Tuning a minibinder against a pimeloyl-ACP methyl ester carboxylesterase

The starting design is a 63-residue minibinder that lays its strands against helices and loops of the target, pimeloyl-ACP methyl ester carboxylesterase from Actinomycetes. All structures and outcomes here come from computation, not experiment.

Target sequence: MTEHFSHIVRGSGPGLLLAHGGGGSIEANYGPILDDLARTHTVVGPDYPGSGATPRRGPLDLDDLADGLVATAVSAGVERFTILGYSLGTAVAVRATTRHPSRVTGLVLTAGFAYPSHQMRLAVSVWRRLLSLGERELLARFVTYAAMGGGYLNALLASEVDAVLDGLVVPEGTPEQVDLVESVDTRAELGGVAVPALVIGTRQDLLAPVGLSRELADGIPGAGYVEIEAGHLMQVEARDAWLGEIRKFLAGVGG

Starting design: KKKRKFKDPATGREVTIEIDDDDSDPEDGILYTKLWIMGGLYEFRYDVDDNDVLSYVKKRKIR

Structure prediction before any mutation:
Amino acid sequence: MTEHFSHIVRGSGPGLLLAHGGGGSIEANYGPILDDLARTHTVVGPDYPGSGATPRRGPLDLDDLADGLVATAVSAGVERFTILGYSLGTAVAVRATTRHPSRVTGLVLTAGFAYPSHQMRLAVSVWRRLLSLGERELLARFVTYAAMGGGYLNALLASEVDAVLDGLVVPEGTPEQVDLVESVDTRAELGGVAVPALVIGTRQDLLAPVGLSRELADGIPGAGYVEIEAGHLMQVEARDAWLGEIRKFLAGVGG
Amino acid sequence: KKKRKFKDPATGREVTIEIDDDDSDPEDGILYTKLWIMGGLYEFRYDVDDNDVLSYVKKRKIR
């Protein structure tokens, strides 16, 4: 069946499966590097329920997301793949690996977490409240403040800051995806990840503080670990550094 | 990619911008930049004065 999640398929070569963050989409979270990845890999990018063209589905379950992600890749003819996870997508990627070990050949986990720390729970509580009040402009300011690294943000022109704020996209399914951020806990299964893994921490991240990436790396046997001087939006803050670490890892996995 | 310094009128700070758009000609007062934002890639147009001070003109989504 090919009707699980709306998705993109680009490129040729070894499989890559992308897992996006809560309140995100493949275009929002991976757009800056998608064409580069597709030059050497067959990239599958599914949008979760309520993101992109995938219909909203009500409350989300981590097992269902992980299974849907894998099913989508398989439906596109990509039966084995490395998973790139970002933010909430790192938990989805870990769960997909532990539930489908014969499908997954490697993991790259960026700006991620195995569980929501107190700091993350506070940020989620503000995010959820602003969503419920329909305070789109204030939500944009809060998310930008928490997600974007201060070094990058302060170097932007005022017109660019305005564009960042005006460009916030809030997919319909954001409330359910944010609820999932607050409820995931993959700590008990990290030790079961039996594939090569790279964890990329984001030093200036106030939404998913870098300590959580360090915990991910410590929990996954043999994981590589690097840090980037960027916030949660390293896709734009440090695009070349992020892509470079991904490509270095992929070359090592036998791509 | 060619880097050049400009002045941000909002803060008075010097900013370094990589120029990789063939349509840019800062010596003729024209600068285009690109920035990924949540939901798309945008192109920004600036006027550049004789002191390299930027004035925002417009933006458009290109991806």
């Amino acid at each position: 069946m090919t009707e699980h999640f709306s998705h993109i398929v680009r490129g040729s070569g070894p499989g890559l499966l992308l897992a996006h963050g809560g309140g995100g989409s493949i275009e929002a979270n991976y757009g800056p590097i998608l064409d580069d990845l597709a030059r050497t890999h067959t990239v599958v990018g599914p949008d979760y329920p309520g993101s992109g063209a995938t219909p909203r589905r009500g409350p989300l379950d981590l097992d269902d997301l992980a299974d849907g992600l894998v099913a989508t890749a398989v439906s596109a003819g990509v039966e084995r793949f490395t998973i790139l996870g970002y933010s909430l997508g790192t938990a989805v990627a870990v769960r997909a690996t532990t539930r489908h070990p014969s499908r997954v050949t490697g993991l790259v986990l960026t700006a991620g977490f195995a569980y929501p720390s107190h700091q993350m729970r506070l940020a989620v509580s503000v995010w959820r409240r602003l969503l419920s009040l329909g305070e789109r402009e204030l939500l944009a300011r809060f998310v930008t403040y928490a997600a974007m690294g201060g070094g990058y943000l302060n170097a932007l022109l005022a017109s660019e800051v305005d564009a960042v704020l005006d460009g916030l996209v809030v997919p319909e399914g954001t409330p359910e995806q944010v609820d999932l951020v607050e409820s995931v806990d993959t700590r008990a299964e990290l030790g079961g990840v039996a594939v090569p893994a790279l964890v990329i921490g984001t030093r200036q991240d106030l939404l998913a503080p870098v300590g959580l990436s360090r915990e991910l790396a410590d929990g996954i046997p043999g994981a590589g670990y690097v840090e980037i001087e960027a916030g949660h939006l390293m896709q734009v803050e440090a695009r070349d550094a992020w892509l470079g670490e991904i490509r270095k890892f992929l070359a090592g996995v036998g791509g | 990619k060619k880097k050049r310094k400009f002045k941000d009128p909002a803060t008075g700070r010097e900013v370094t911008i990589e120029i990789d758009d063939d349509d840019s000609d800062p010596e003729d007062g024209i600068l285009y930049t690109k920035l990924w934002i949540m939901g798309g890639l945008y192109e920004f147009r600036y006027d550049v004065d004789d002191n390299d001070v930027l004035s925002y003109v417009k933006k458009r989504k290109i991806r």

Binder strand 3 sets L35 against target L156 and E160, W36 against target G31, P32 and V236, and I37 against target A163 and V164. Binder D8, V15, Y46 and L54 gather around target L157. Mutated positions always belong to the binder, and each variant is built on the best design so far.

1. Carrying F to I at position 44 and R to H at position 63, the binder is predicted to bind more weakly than the starting design. F44 lies against target E160 and A163, whereas the smaller isoleucine only grazes E160. Position 63 trades a salt bridge with target D35 for a hydrogen bond. Either loss could be responsible, and neither mutation is kept.

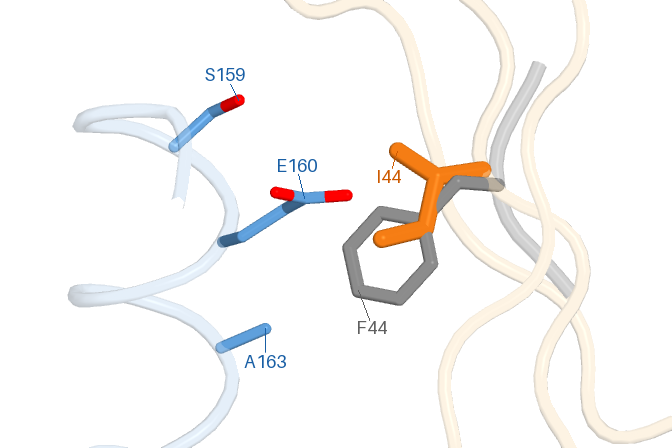
F to I at position 44, with the old side chain gray, the new one orange, and target S159, E160 and A163 blue. In every panel, a dashed line is a polar contact in that particular model; the text counts only contacts that most of the models share.

2. With D to V at position 8, W to M at position 36 and F to R at position 44, predicted affinity drops sharply. The variant cannot be placed reliably, so its contacts are unknown. Removing two aromatic interface residues is a plausible cause, though D8 may matter too. All three mutations are discarded.

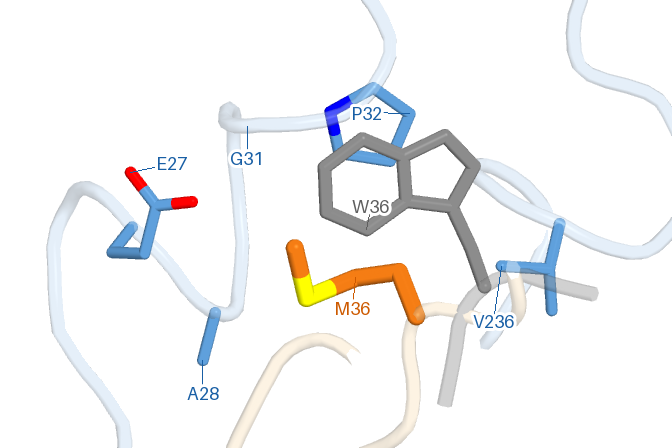
W to M at position 36, near target G31, P32 and V236.

3. In the presence of M to Y at position 38 and K to M at position 59, modelled binding appears enhanced. In its loop, M38 reaches only target L233, while the broader tyrosine adds A28, G167 and L168. Position 59 stays against target A163, whose methyl group may suit an uncharged neighbour. Either could help, and both carry forward.

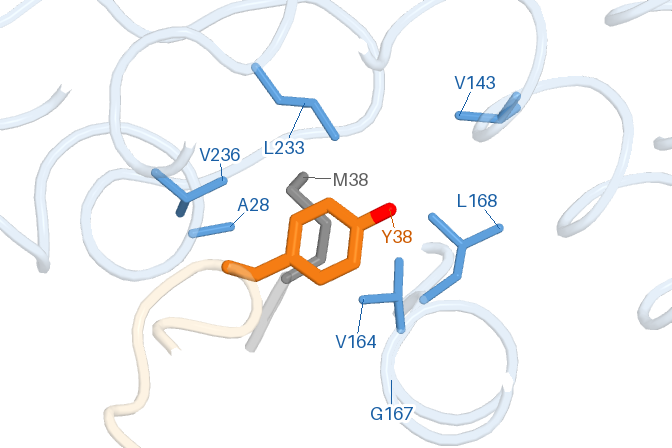
M to Y at position 38, near target A28, G167, L168 and L233.

4. The combination of Y to N at position 38, E to L at position 43 and D to N at position 52 is predicted to enhance affinity over the best design so far. N38 exchanges the tyrosine's contacts for target V169. Positions 43 and 52 have no lasting contact before or after, though shedding negative charge might help near an acidic surface. All three are kept.

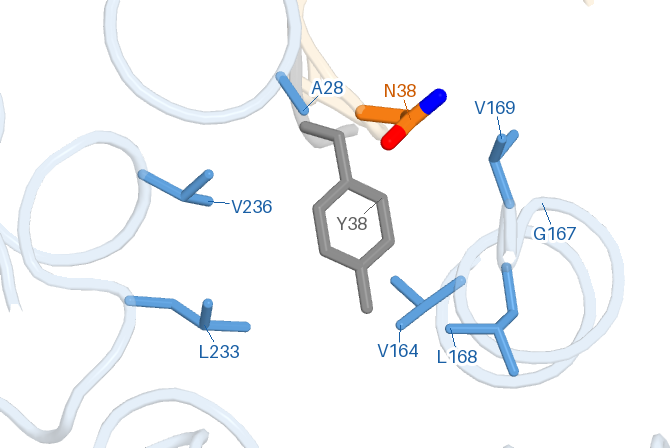
Y to N at position 38, near target A28, G167, V169 and L233.

5. The reversal, N to Y at position 38, probably gives a worse binder, according to the prediction. Tyrosine recovers its earlier contacts and loses target V169. Meanwhile, binder I17 leaves target L157, and binder L35 shifts from target Y152 to L156. This isolates a preference for asparagine, perhaps because the bulky ring changes how the strands sit. N38 stays.

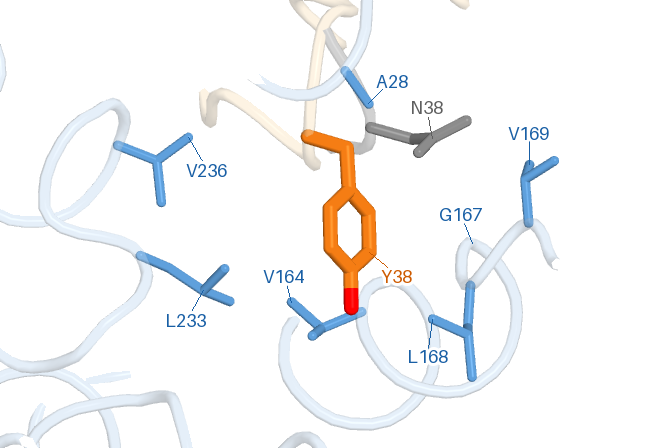
N to Y at position 38, near target A28, G167, V169 and L233.

6. Carrying W to Y at position 36, V to T at position 53 and K to R at position 58, the binder roughly matches the best design so far in predicted affinity. Like the tryptophan, Y36 rests on target P32, V236 and R239, and it adds a hydrogen bond to R239. Positions 53 and 58 stay off the interface, while binder R63 loses its salt bridge to target D35. Nothing is adopted.

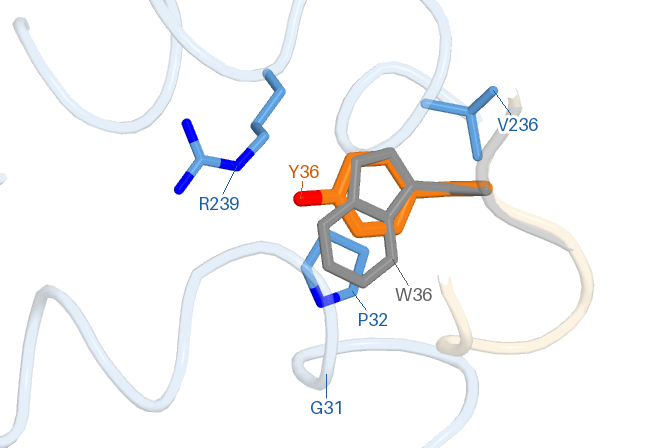
W to Y at position 36, near target P32, V236 and R239.

7. Predicted affinity for the variant with I to V at position 17, W to Y at position 36 and G to N at position 39 falls steeply. The shorter V17 loses target L157, and Y36 loses target R239. G39 skims target E27, A28, G31 and P32, whereas asparagine presses on E27. Since Y36 is tolerated in variant 6, the other two mutations are likelier causes. The set is dropped.

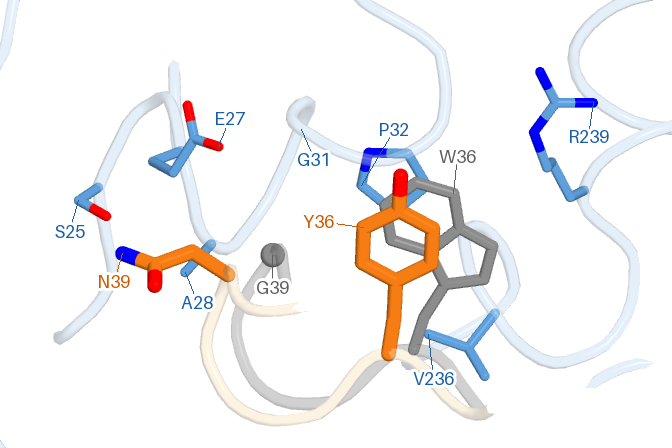
W to Y at position 36 and G to N at position 39, near target E27, P32 and V236.

8. In the presence of V to T at position 53 alone, computed binding appears unaffected. Neither of these similarly shaped side chains engages the target from strand 5, which probably explains the indifference. V53 remains.

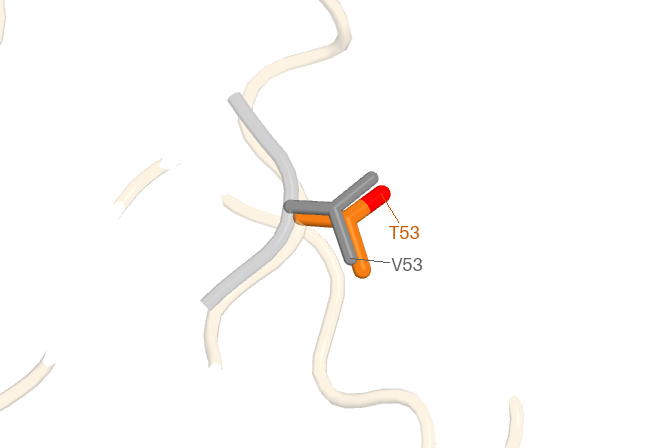
V to T at position 53, with no target residue close enough to draw.

9. Changing I to V at position 19 and K to R at position 61 is predicted to preserve affinity. Position 19 makes no persistent contact, and arginine supplies the same positive charge as lysine for the salt bridge to target E27. Neither mutation is retained.

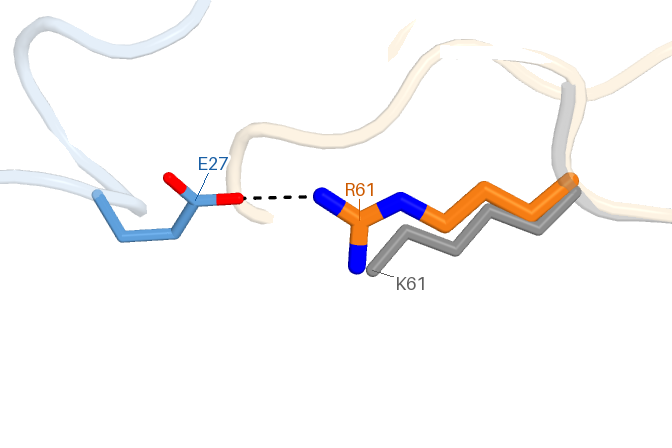
K to R at position 61, beside target E27.

10. For G to S at position 39, Y to N at position 56 and K to Y at position 61, the prediction is a much worse binder. S39 leans on target E27, position 56 loses target S159, and position 61 gives up its salt bridge. Binder W36 and M59 also lose target R239 and A163, respectively. No single cause can be separated out, and the variant is set aside.

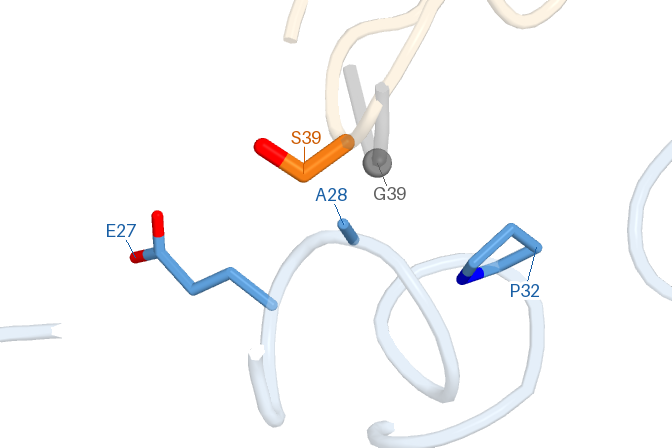
G to S at position 39, near target E27, A28 and P32.

11. Carrying L to I at position 35 and F to Y at position 44, the binder forms a far weaker modelled interaction. Position 35 swaps target Y152 for L156, position 44 loses target E160, and binder M59 comes off target A163. A moved branch and an added hydroxyl look conservative, so this patch may demand a precise shape. L35 and F44 stay.

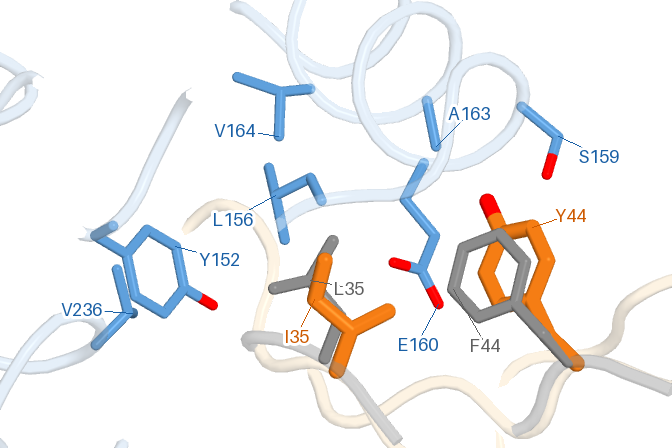
L to I at position 35 and F to Y at position 44, near target Y152, L156, E160 and A163.

12. Predicted affinity with W to Y at position 36 and D to E at position 47 stays about the same. The tyrosine ring again covers target P32, V236 and R239, and position 47 has no stable partner. Binder I17 loses target L157 without evident cost, which points toward position 39 as the trouble in variant 7. Neither mutation is kept.

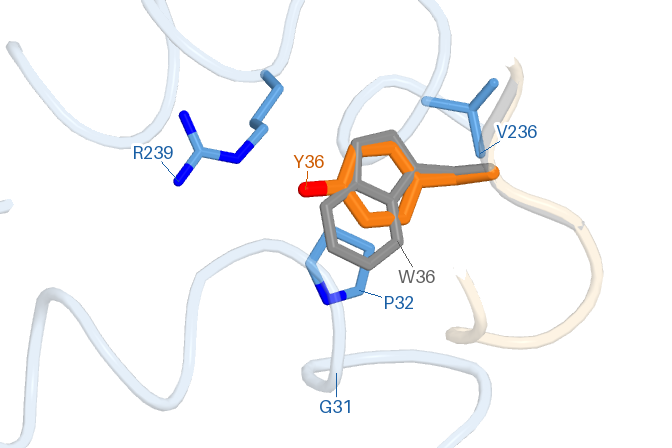
W to Y at position 36, beside target G31, P32, V236 and R239.

13. In the presence of P to K at position 9, predicted binding appears enhanced. Neither residue holds a contact with the target, so contacts do not explain the gain. A more flexible loop or longer-range attraction to acidic target residues is possible. K9 carries forward.

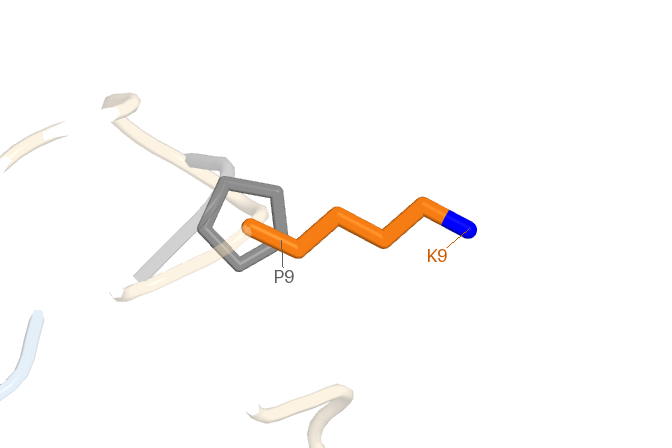
P to K at position 9, with no target residue close enough to draw.

14. Together, A to E at position 10, W to D at position 36 and G to S at position 39 are predicted to reduce affinity greatly. E10 meets target A158 but brings negative charge near target D162. The small, charged D36 merely brushes target V236. S39 settles against target G167, and binder N38 loses target V169. Each mutation could hurt, and none is kept.

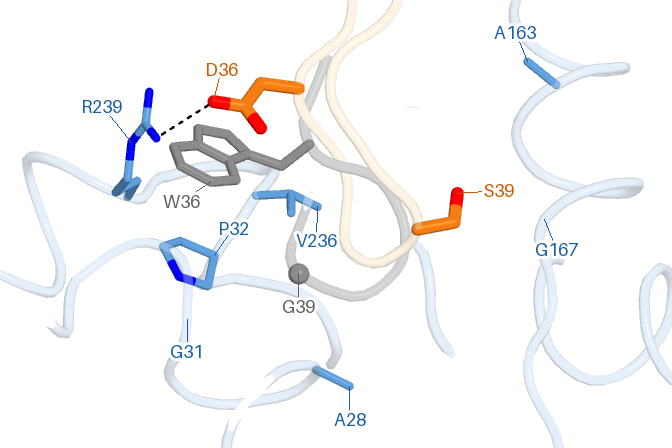
W to D at position 36 and G to S at position 39, near target P32, G167 and V236.

15. The variant with A to Y at position 10, V to I at position 15 and L to A at position 35 is expected to be a far worse binder. No dependable bound arrangement emerges. Alanine is probably too short to replace L35 against target Y152 and E160, but the larger residues at 10 and 15 could also crowd target A158 and L157. It is discarded.

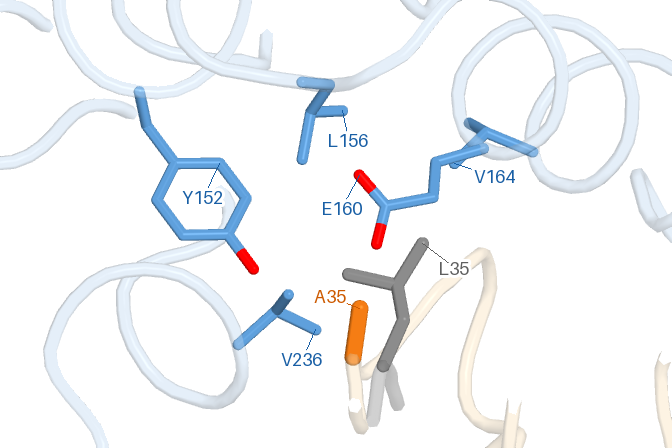
L to A at position 35, laid onto the earlier design's pose near target Y152, L156 and E160.

16. Carrying Y to N at position 46, the binder about equals the best design so far in computed affinity. Y46 lies on target L157 and hydrogen-bonds to target S159, while asparagine only grazes L157. Those contacts seem dispensable, perhaps because other binder residues also cover that leucine. Y46 stays.

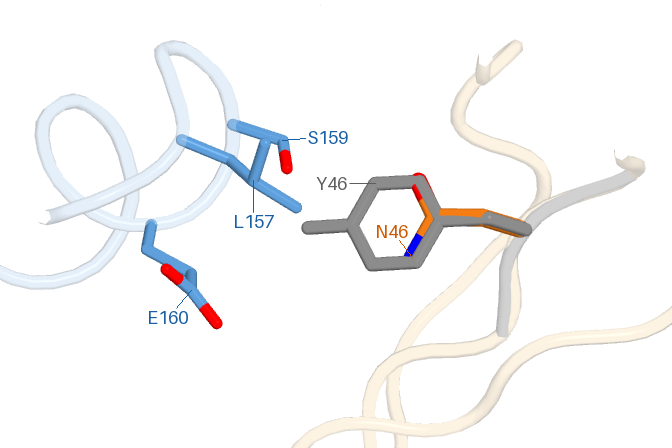
Y to N at position 46, near target L157, S159 and E160.

17. Predicted affinity with W to Y at position 36 and K to R at position 58 is essentially unchanged. Y36 keeps the tryptophan's partners and hydrogen-bonds to target R239, while position 58 remains unengaged. Variant 12 fares similarly without that bond, suggesting the ring matters more. Neither mutation is adopted.

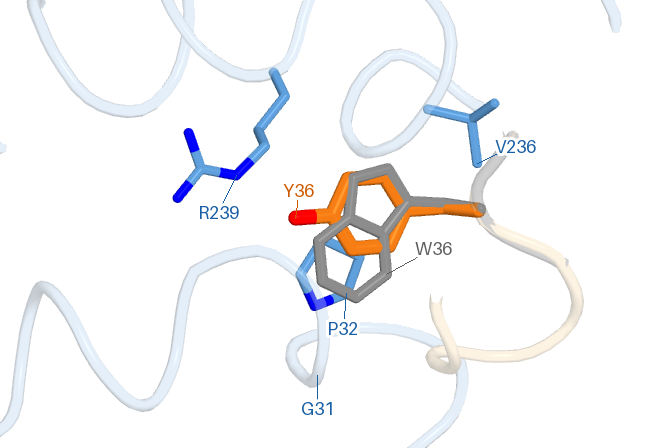
W to Y at position 36, alongside target P32, V236 and R239.

The best design overall is variant 13, predicted to bind far better than the start. It carries P to K at position 9, M to N at position 38, E to L at position 43, D to N at position 52 and K to M at position 59.

Final design: KKKRKFKDKATGREVTIEIDDDDSDPEDGILYTKLWINGGLYLFRYDVDDNNVLSYVKMRKIR

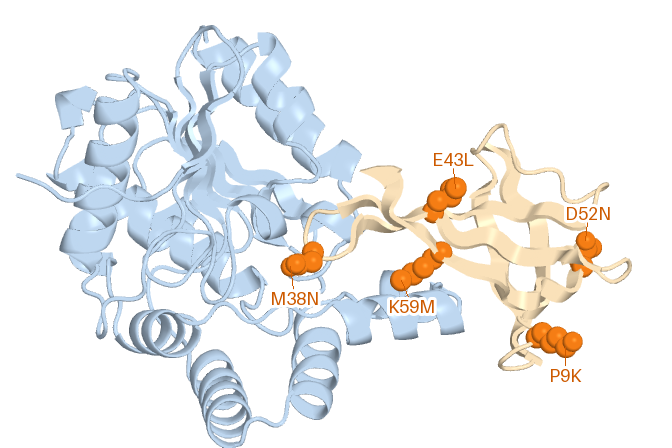
The final complex, with the target pale blue, the binder pale orange and side chains that differ from the start as orange spheres.

The predictions favor a hydrophobic centre on the binder: L35 against target Y152 and E160, tryptophan or tyrosine at 36 against target P32, V236 and R239, and F44 against target E160 and A163. Binder I37 and M59 also meet target A163, while binder D8, V15, I17, Y46 and L54 surround target L157, a patch that tolerates some lost contact. In the binder's loops, the predictions favor asparagine over tyrosine at 38, lysine over proline at 9, and probably glycine at 39.

They argue against reshaping binder positions 35 and 44, removing the ring at 36, adding a side chain at 39, or placing an acid near target D162. Those cautions are inferences, since each comes from variants with several mutations.